Student: The target is a DUF695 domain-containing protein from the Bacteroidota/Chlorobiota group: MKIDKYLLKSECSFIIFEFISEGPKGNIHKVIHFQKTNQPRVFNLAFGDKNLDTGDIDDLAISNNNDGEKVLATVVSAVYAFFEKHPDSFVYATGSTKSRTRLYRMGITKYYGEMVADFYLYGRTDDGFQEFELNKDYIGFLAQRKFN

The starting design is a 93-residue minibinder: SDKNFSRRDRRNLRRIKRLLRRMKRAVRREQRYGRERDNRLIERLWRRIKRILRRIIADEDSALGKSLRKNFAGNPRVVIIFWFEKVMNSDED

Structure prediction before any mutation:
């Protein structure tokens, strides 16, 4: 990916990634955490502001440092890095709010041409997981790395 | 809905449901006790369910297979992810 993005800091397992958003609101510490679920090989993508006292992720608010495109590119690059270490896994993403879920759809839509070459992409519905289609609302998103 | 499912389809659904419940119990034990043998059991059950689903999805004459191809893009792993979440959130054992 050749888009302007923030430098990611991670540990060797590529489960937790951190970066610093820089902009009008100053430095905002961001965390991307691929959280294990109770299902084998399924991880939940958690993304938000890092609470510097507890280390917890705040994904309820949308912090805007006028860098939305750069942040999205950074999250996408973390997804690619995660799958380098965990190629047999699935990543599930949903927002704690409808606004956060819509943000994830916008990110997938923006990078769709690139992402469909590399991933199987699914949108969650009430009845299952359909192949992701542009301009359709979903309640969550699931990605799996292609073998190509 | 399971309308128009054959006897074979219904038998396969019962078998898969039983395997998912076994997997739920193994996950609960693993969470409580941290035993590696429970992790191995979870992996075995996951693979067994996946194999059954592959056969159903490949069966062009199966109404269940048609439904899985439509609602899950014919991907057995995705079916397991969806159905297991439902089982984990159920009060049934």
């Amino acid at each position: 990916m050749k888009i302007d993005k923030y430098l990611l800091k991670s540990e060797c397992s590529f489960i937790i990634f951190e970066f610093i958003s820089e902009g009008p609101k100053g430095n905002i510490h961001k965390v991307i955490h691929f959280q294990k679920t109770n299902q084998p090989r399924v991880f939940n993508l958690a993304f938000g502001d890092k609470n510097l006292d507890t280390g917890d992720i705040d994904d309820l608010a949308i912090s805007n440092n006028n860098d939305g495109e750069k942040v999205l590119a950074t999250v996408v690059s973390a997804v690619y890095a995660f799958f380098e270490k965990h190629p047999d896994s699935f990543v599930y993403a949903t927002g704690s709010t409808k606004s956060r879920t819509r943000l994830y759809r916008m990110g997938i839509t923006k990078y769709y041409g690139e992402m469909v070459a590399d991933f199987y992409l699914y949108g969650r519905t009430d009845d299952g997981f359909q192949e992701f289609e542009l301009n359709k609302d979903y309640i969550g998103f699931l990605a799996q790395r292609k073998f190509n | 809905s399971d309308k128009n499912f054959s006897r074979r389809d219904r038998r396969n659904l019962r078998r898969i449901k039983r395997l998912l419940r076994r997997m739920k119990r193994a996950v609960r034990r693993e969470q409580r006790y941290g035993r590696e043998r429970d992790n191995r059991l979870i992996e075995r059950l996951w693979r067994r369910i996946k194999r059954i689903l592959r056969r159903i999805i490949a069966d062009e004459d199966s109404a269940l297979g048609k439904s899985l191809r439509k609602n899950f893009a014919g991907n057995p792993r995705v079916v397991i992810i969806f159905w297991f979440e439902k089982v984990m959130n159920s009060d049934e054992d």

Where do they meet?

Tutor: The binder lies against target strands carrying V42, F90, Y122, F129 and L142, flanked by loops at N38 to R41 and D126 to D127. Its helix 4 presents V78, I81 and F82 to this surface. Binder N71 forms a backbone hydrogen bond with target F129, while binder E43 and E85 form salt bridges with target R41 and R124, respectively. All structures and binding changes here are computed predictions, unconfirmed by measurement.

Student: What does the binder edit R77V do?

Tutor: Predicted binding is stronger, and this mutant becomes the baseline. Both side chains reach from helix 4 to target F90. Valine keeps that contact without the positive charge, which may be unwelcome near target R41.

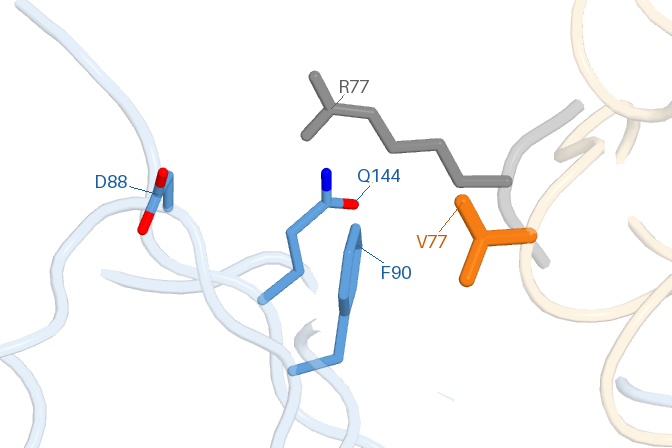
R77V beside target D88, F90 and Q144, with the old side chain gray, the new one orange and target residues blue. These views use one predicted model apiece and draw its polar contacts as dashes; the text follows the consensus of the predictions, so the two can differ.

Student: What about V27H with F72N?

Tutor: That is a large predicted loss. In helix 1, H27 still touches target N38. In helix 3, position 72 trades packing against target G128 for hydrogen bonds to the F129 backbone. These may be a poor substitute for a ring lying over glycine, though either edit could be responsible.

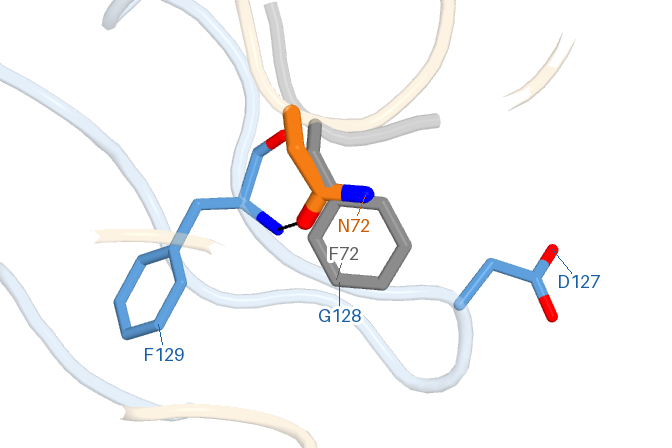
F72N near target D127, G128 and F129.

Student: And E43K with F84W?

Tutor: Predicted binding is much weaker. The mutant cannot be placed reliably on the target, so its contacts are unknown. E43, in helix 2, pairs with target R41, which lysine could repel. F84, in helix 4, rests on target Q39, where tryptophan might be too bulky.

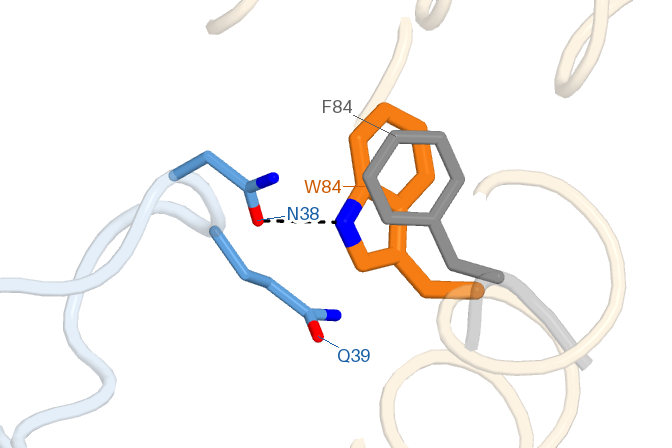
F84W with target N38 and Q39.

Student: How does F72H fare alone?

Tutor: It is expected to reduce affinity. Histidine still covers target G128, but binder N75 loses its packing against target Y122. The smaller, more polar ring probably suits this spot less well than phenylalanine.

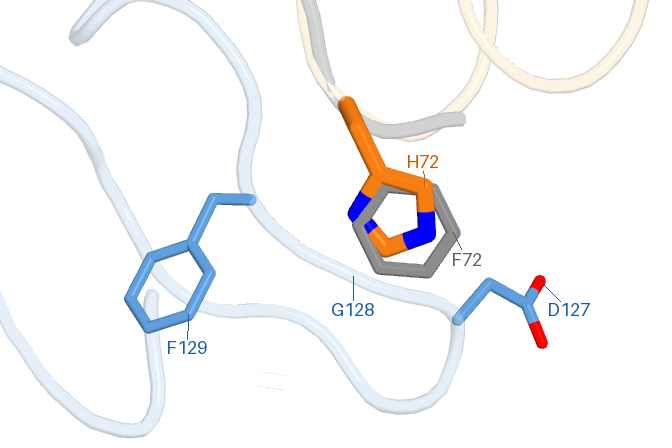
F72H beside target D127, G128 and F129.

Student: What happens with D2S?

Tutor: Predicted binding is essentially unchanged, so the edit is not kept. Neither residue at this binder loop position makes lasting contact with the target.

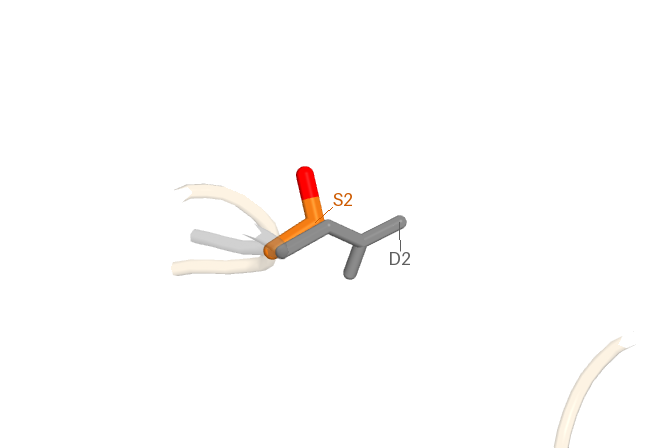
D2S, with no target residue close enough to draw.

Student: Suppose N71H and A73W are combined?

Tutor: They are predicted to destabilize the complex considerably. In a binder loop, W73 extends beyond alanine's contact with target Y122 to F129, Q130 and E131. In helix 3, however, H71 only grazes the target, and the backbone hydrogen bond to F129 is gone. Either edit might displace that backbone, at a cost the extra packing does not repay.

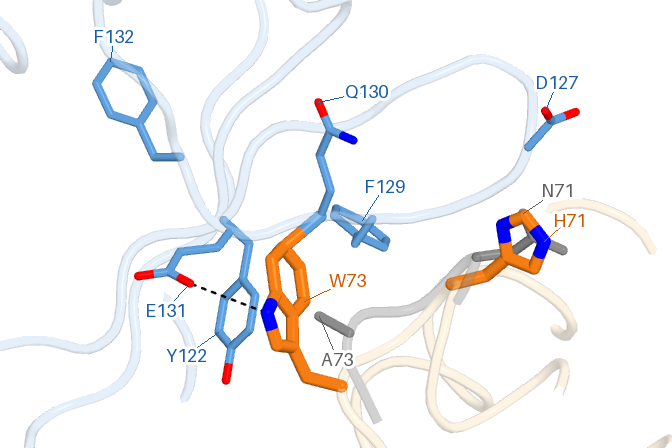
N71H and A73W among target Y122, D127, F129, Q130 and E131.

Student: What about V78L with I81V?

Tutor: Predicted affinity stays about level, and the baseline stands. L78 adds target L142 to its contacts with Y122 and F129. V81 keeps target F129 and gains a backbone hydrogen bond to Q39, but lets go of V42 and L142. Lengthening one helix 4 side chain may offset shortening its neighbor.

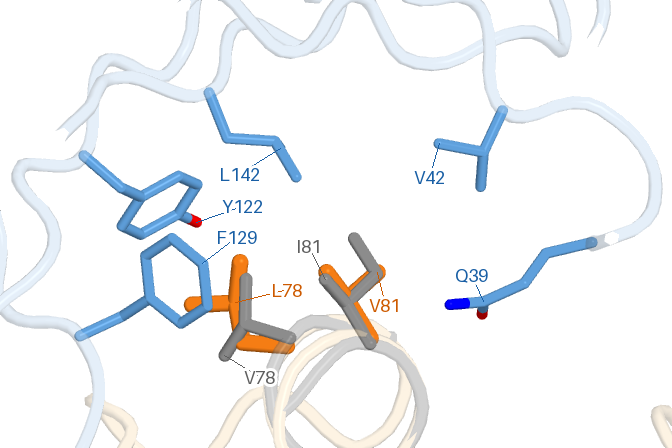
V78L and I81V with target Q39, V42, Y122, F129 and L142.

Student: And M23V with F72W?

Tutor: Predicted binding is sharply reduced. Shortening M23 in helix 1 removes its contact with target Q39. W72 stays on target G128, but binder N71 loses its backbone hydrogen bond, and binder A73 and N75 stop packing against target Y122. The larger ring may push this segment away, although its effect is not isolated.

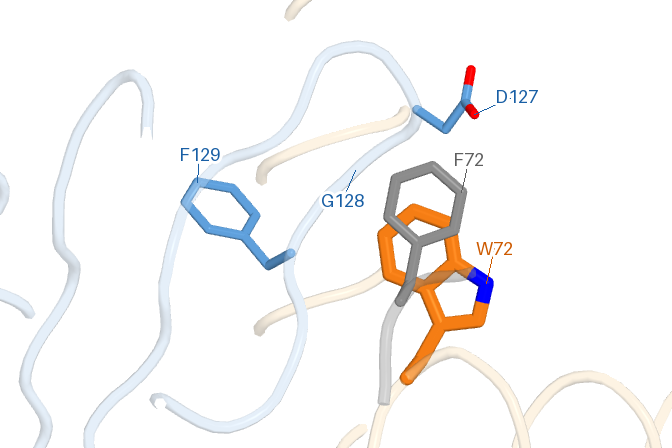
F72W next to target D127, G128 and F129.

Student: What comes of S67K with W83Y?

Tutor: There is no clear predicted gain or loss, and neither is carried forward. These positions, in helices 3 and 4, have no persistent target contact before or after.

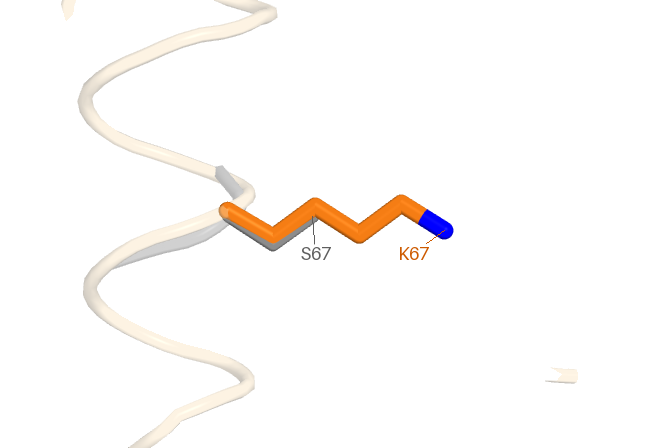
S67K, with no target residue near enough to show.

Student: How about F82Y with E85G?

Tutor: This pair is expected to reduce affinity greatly. Y82 keeps target D127, G128 and F129 but loses R124 and D126, and G85 cannot form the salt bridge to target R124. Glycine may also loosen helix 4. Losing both holds on that arginine is a plausible cause.

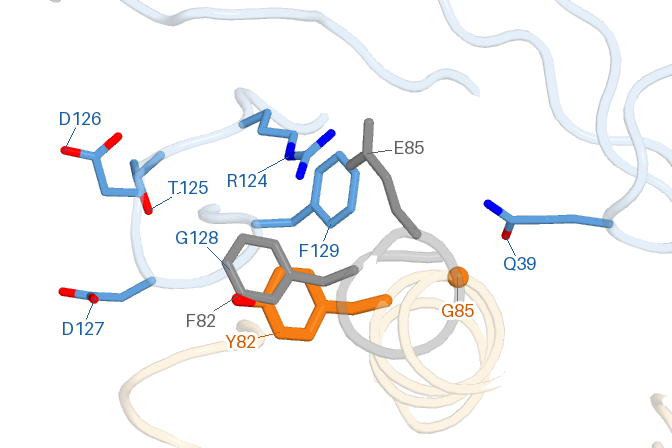
F82Y and E85G with target Q39 and the stretch from R124 to F129.

Student: What does V27M do?

Tutor: It brings a large predicted loss. Methionine keeps target N38 and adds P40, while binder E43 stops packing on P40 and binder F82 on target R124. The contacts do not readily explain so large an effect, but V27H also enlarges this side chain, so space may be tight.

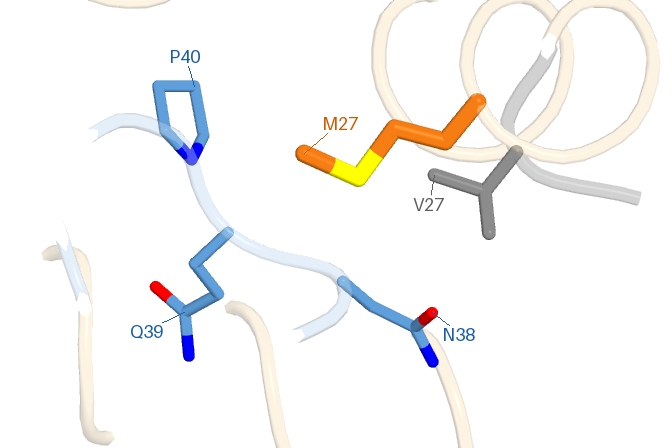
V27M beside target N38, Q39 and P40.

Student: And V77E with E92D?

Tutor: Predicted binding is improved, and both edits enter the baseline. E77 retains valine's contact with target F90, adding a salt bridge to R41 and a hydrogen bond to Q144. Binder N75 also bonds to Q144. Binder loop position 92 stays out of steady contact, so V77E is the likelier contributor. The progression from arginine through valine to glutamate suggests a preference for negative charge here.

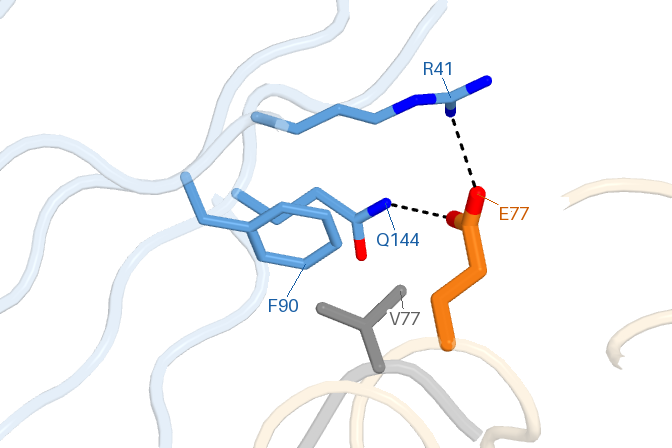
V77E with target R41, F90 and Q144.

Student: What about F72Y with I81Q?

Tutor: Predicted binding is far weaker, with no dependable bound arrangement to inspect. Glutamine puts a polar amide where isoleucine meets the hydrophobic target residues V42, F90 and F129, and tyrosine adds a hydroxyl to the ring over target G128. Either could disrupt the fit.

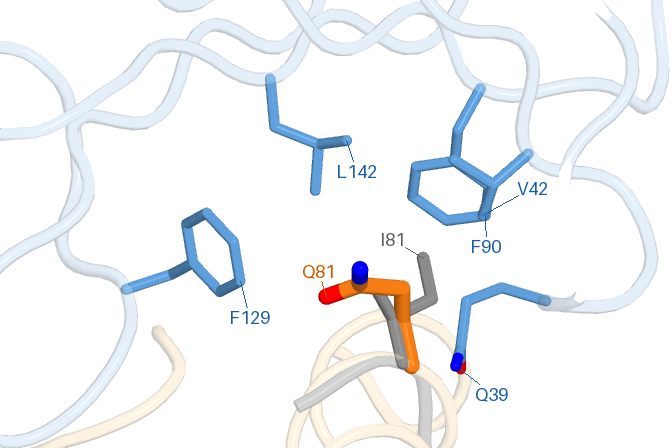
I81Q with target Q39, V42, F90, F129 and L142.

Student: How do A73R and I81Y fare?

Tutor: Together they are predicted to destabilize the complex severely. R73 keeps target Y122 and adds a salt bridge to E131. Y81 reaches target Q39, Y92 and L142 but leaves F90. Meanwhile, binder E77 loses its bridge to target R41, and binder V27 and F84 lose target P40. Tyrosine may be wedging that target loop away, though neither edit is tested alone.

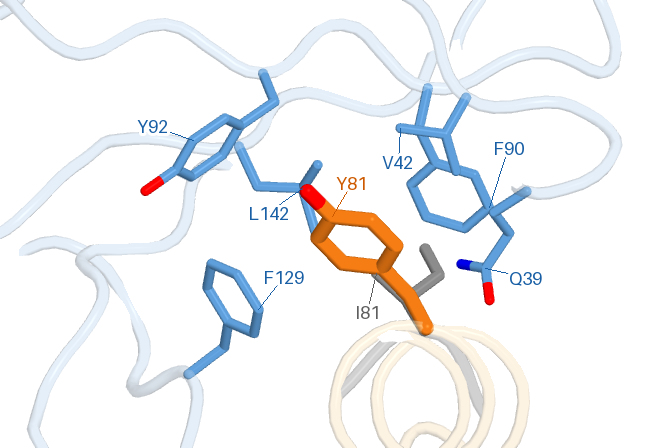
I81Y among target Q39, V42, F90, Y92, F129 and L142.

Student: And E43Q with I81V?

Tutor: This mutant is expected to enhance affinity and becomes the baseline. Q43 gives up its salt bridge to target R41, perhaps affordably because binder E77 also pairs with it. V81 keeps target V42, F90 and F129 and gains a backbone hydrogen bond to Q39, while binder W46 picks up target F90. Valine may seat the helix better, but its earlier pairing with V78L is neutral, so the gain could depend on context or on E43Q.

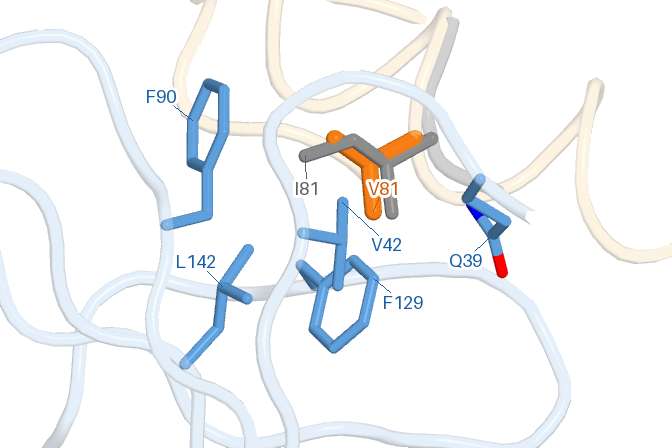
I81V beside target Q39, V42, F90, F129 and L142.

Student: Which design is best overall?

Tutor: That mutant, whose predicted binding is far stronger than the starting design's. It carries E43Q, R77E, I81V and E92D: SDKNFSRRDRRNLRRIKRLLRRMKRAVRREQRYGRERDNRLIQRLWRRIKRILRRIIADEDSALGKSLRKNFAGNPEVVIVFWFEKVMNSDDD

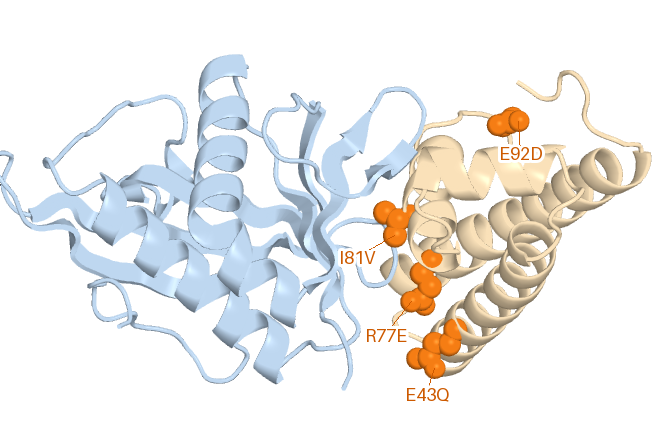
The final complex, with the target pale blue, the binder pale orange and side chains that differ from the start as orange spheres.

Student: So what does this target want from a binder?

Tutor: The predictions favor modest aliphatic side chains at binder positions 78 and 81, covering target V42, F90, Y122, F129 and L142. Beside them, binder F72 and F82 lie against the stretch around target G128, with binder N71 holding the backbone of target F129. Glutamates at binder 77 and 85 answer target R41 and R124, and a compact valine at binder 27 suits the loop around target P40.

The clearest things to avoid in the binder are arginine at 77, histidine at 72 and methionine at 27. Paired edits also argue, less directly, against other replacements of F72, bulk at 73, polar or aromatic residues at 81, and glycine at 85. Extra contacts appear to be poor bargains when they cost the backbone pairing or leave either target arginine without an acidic partner.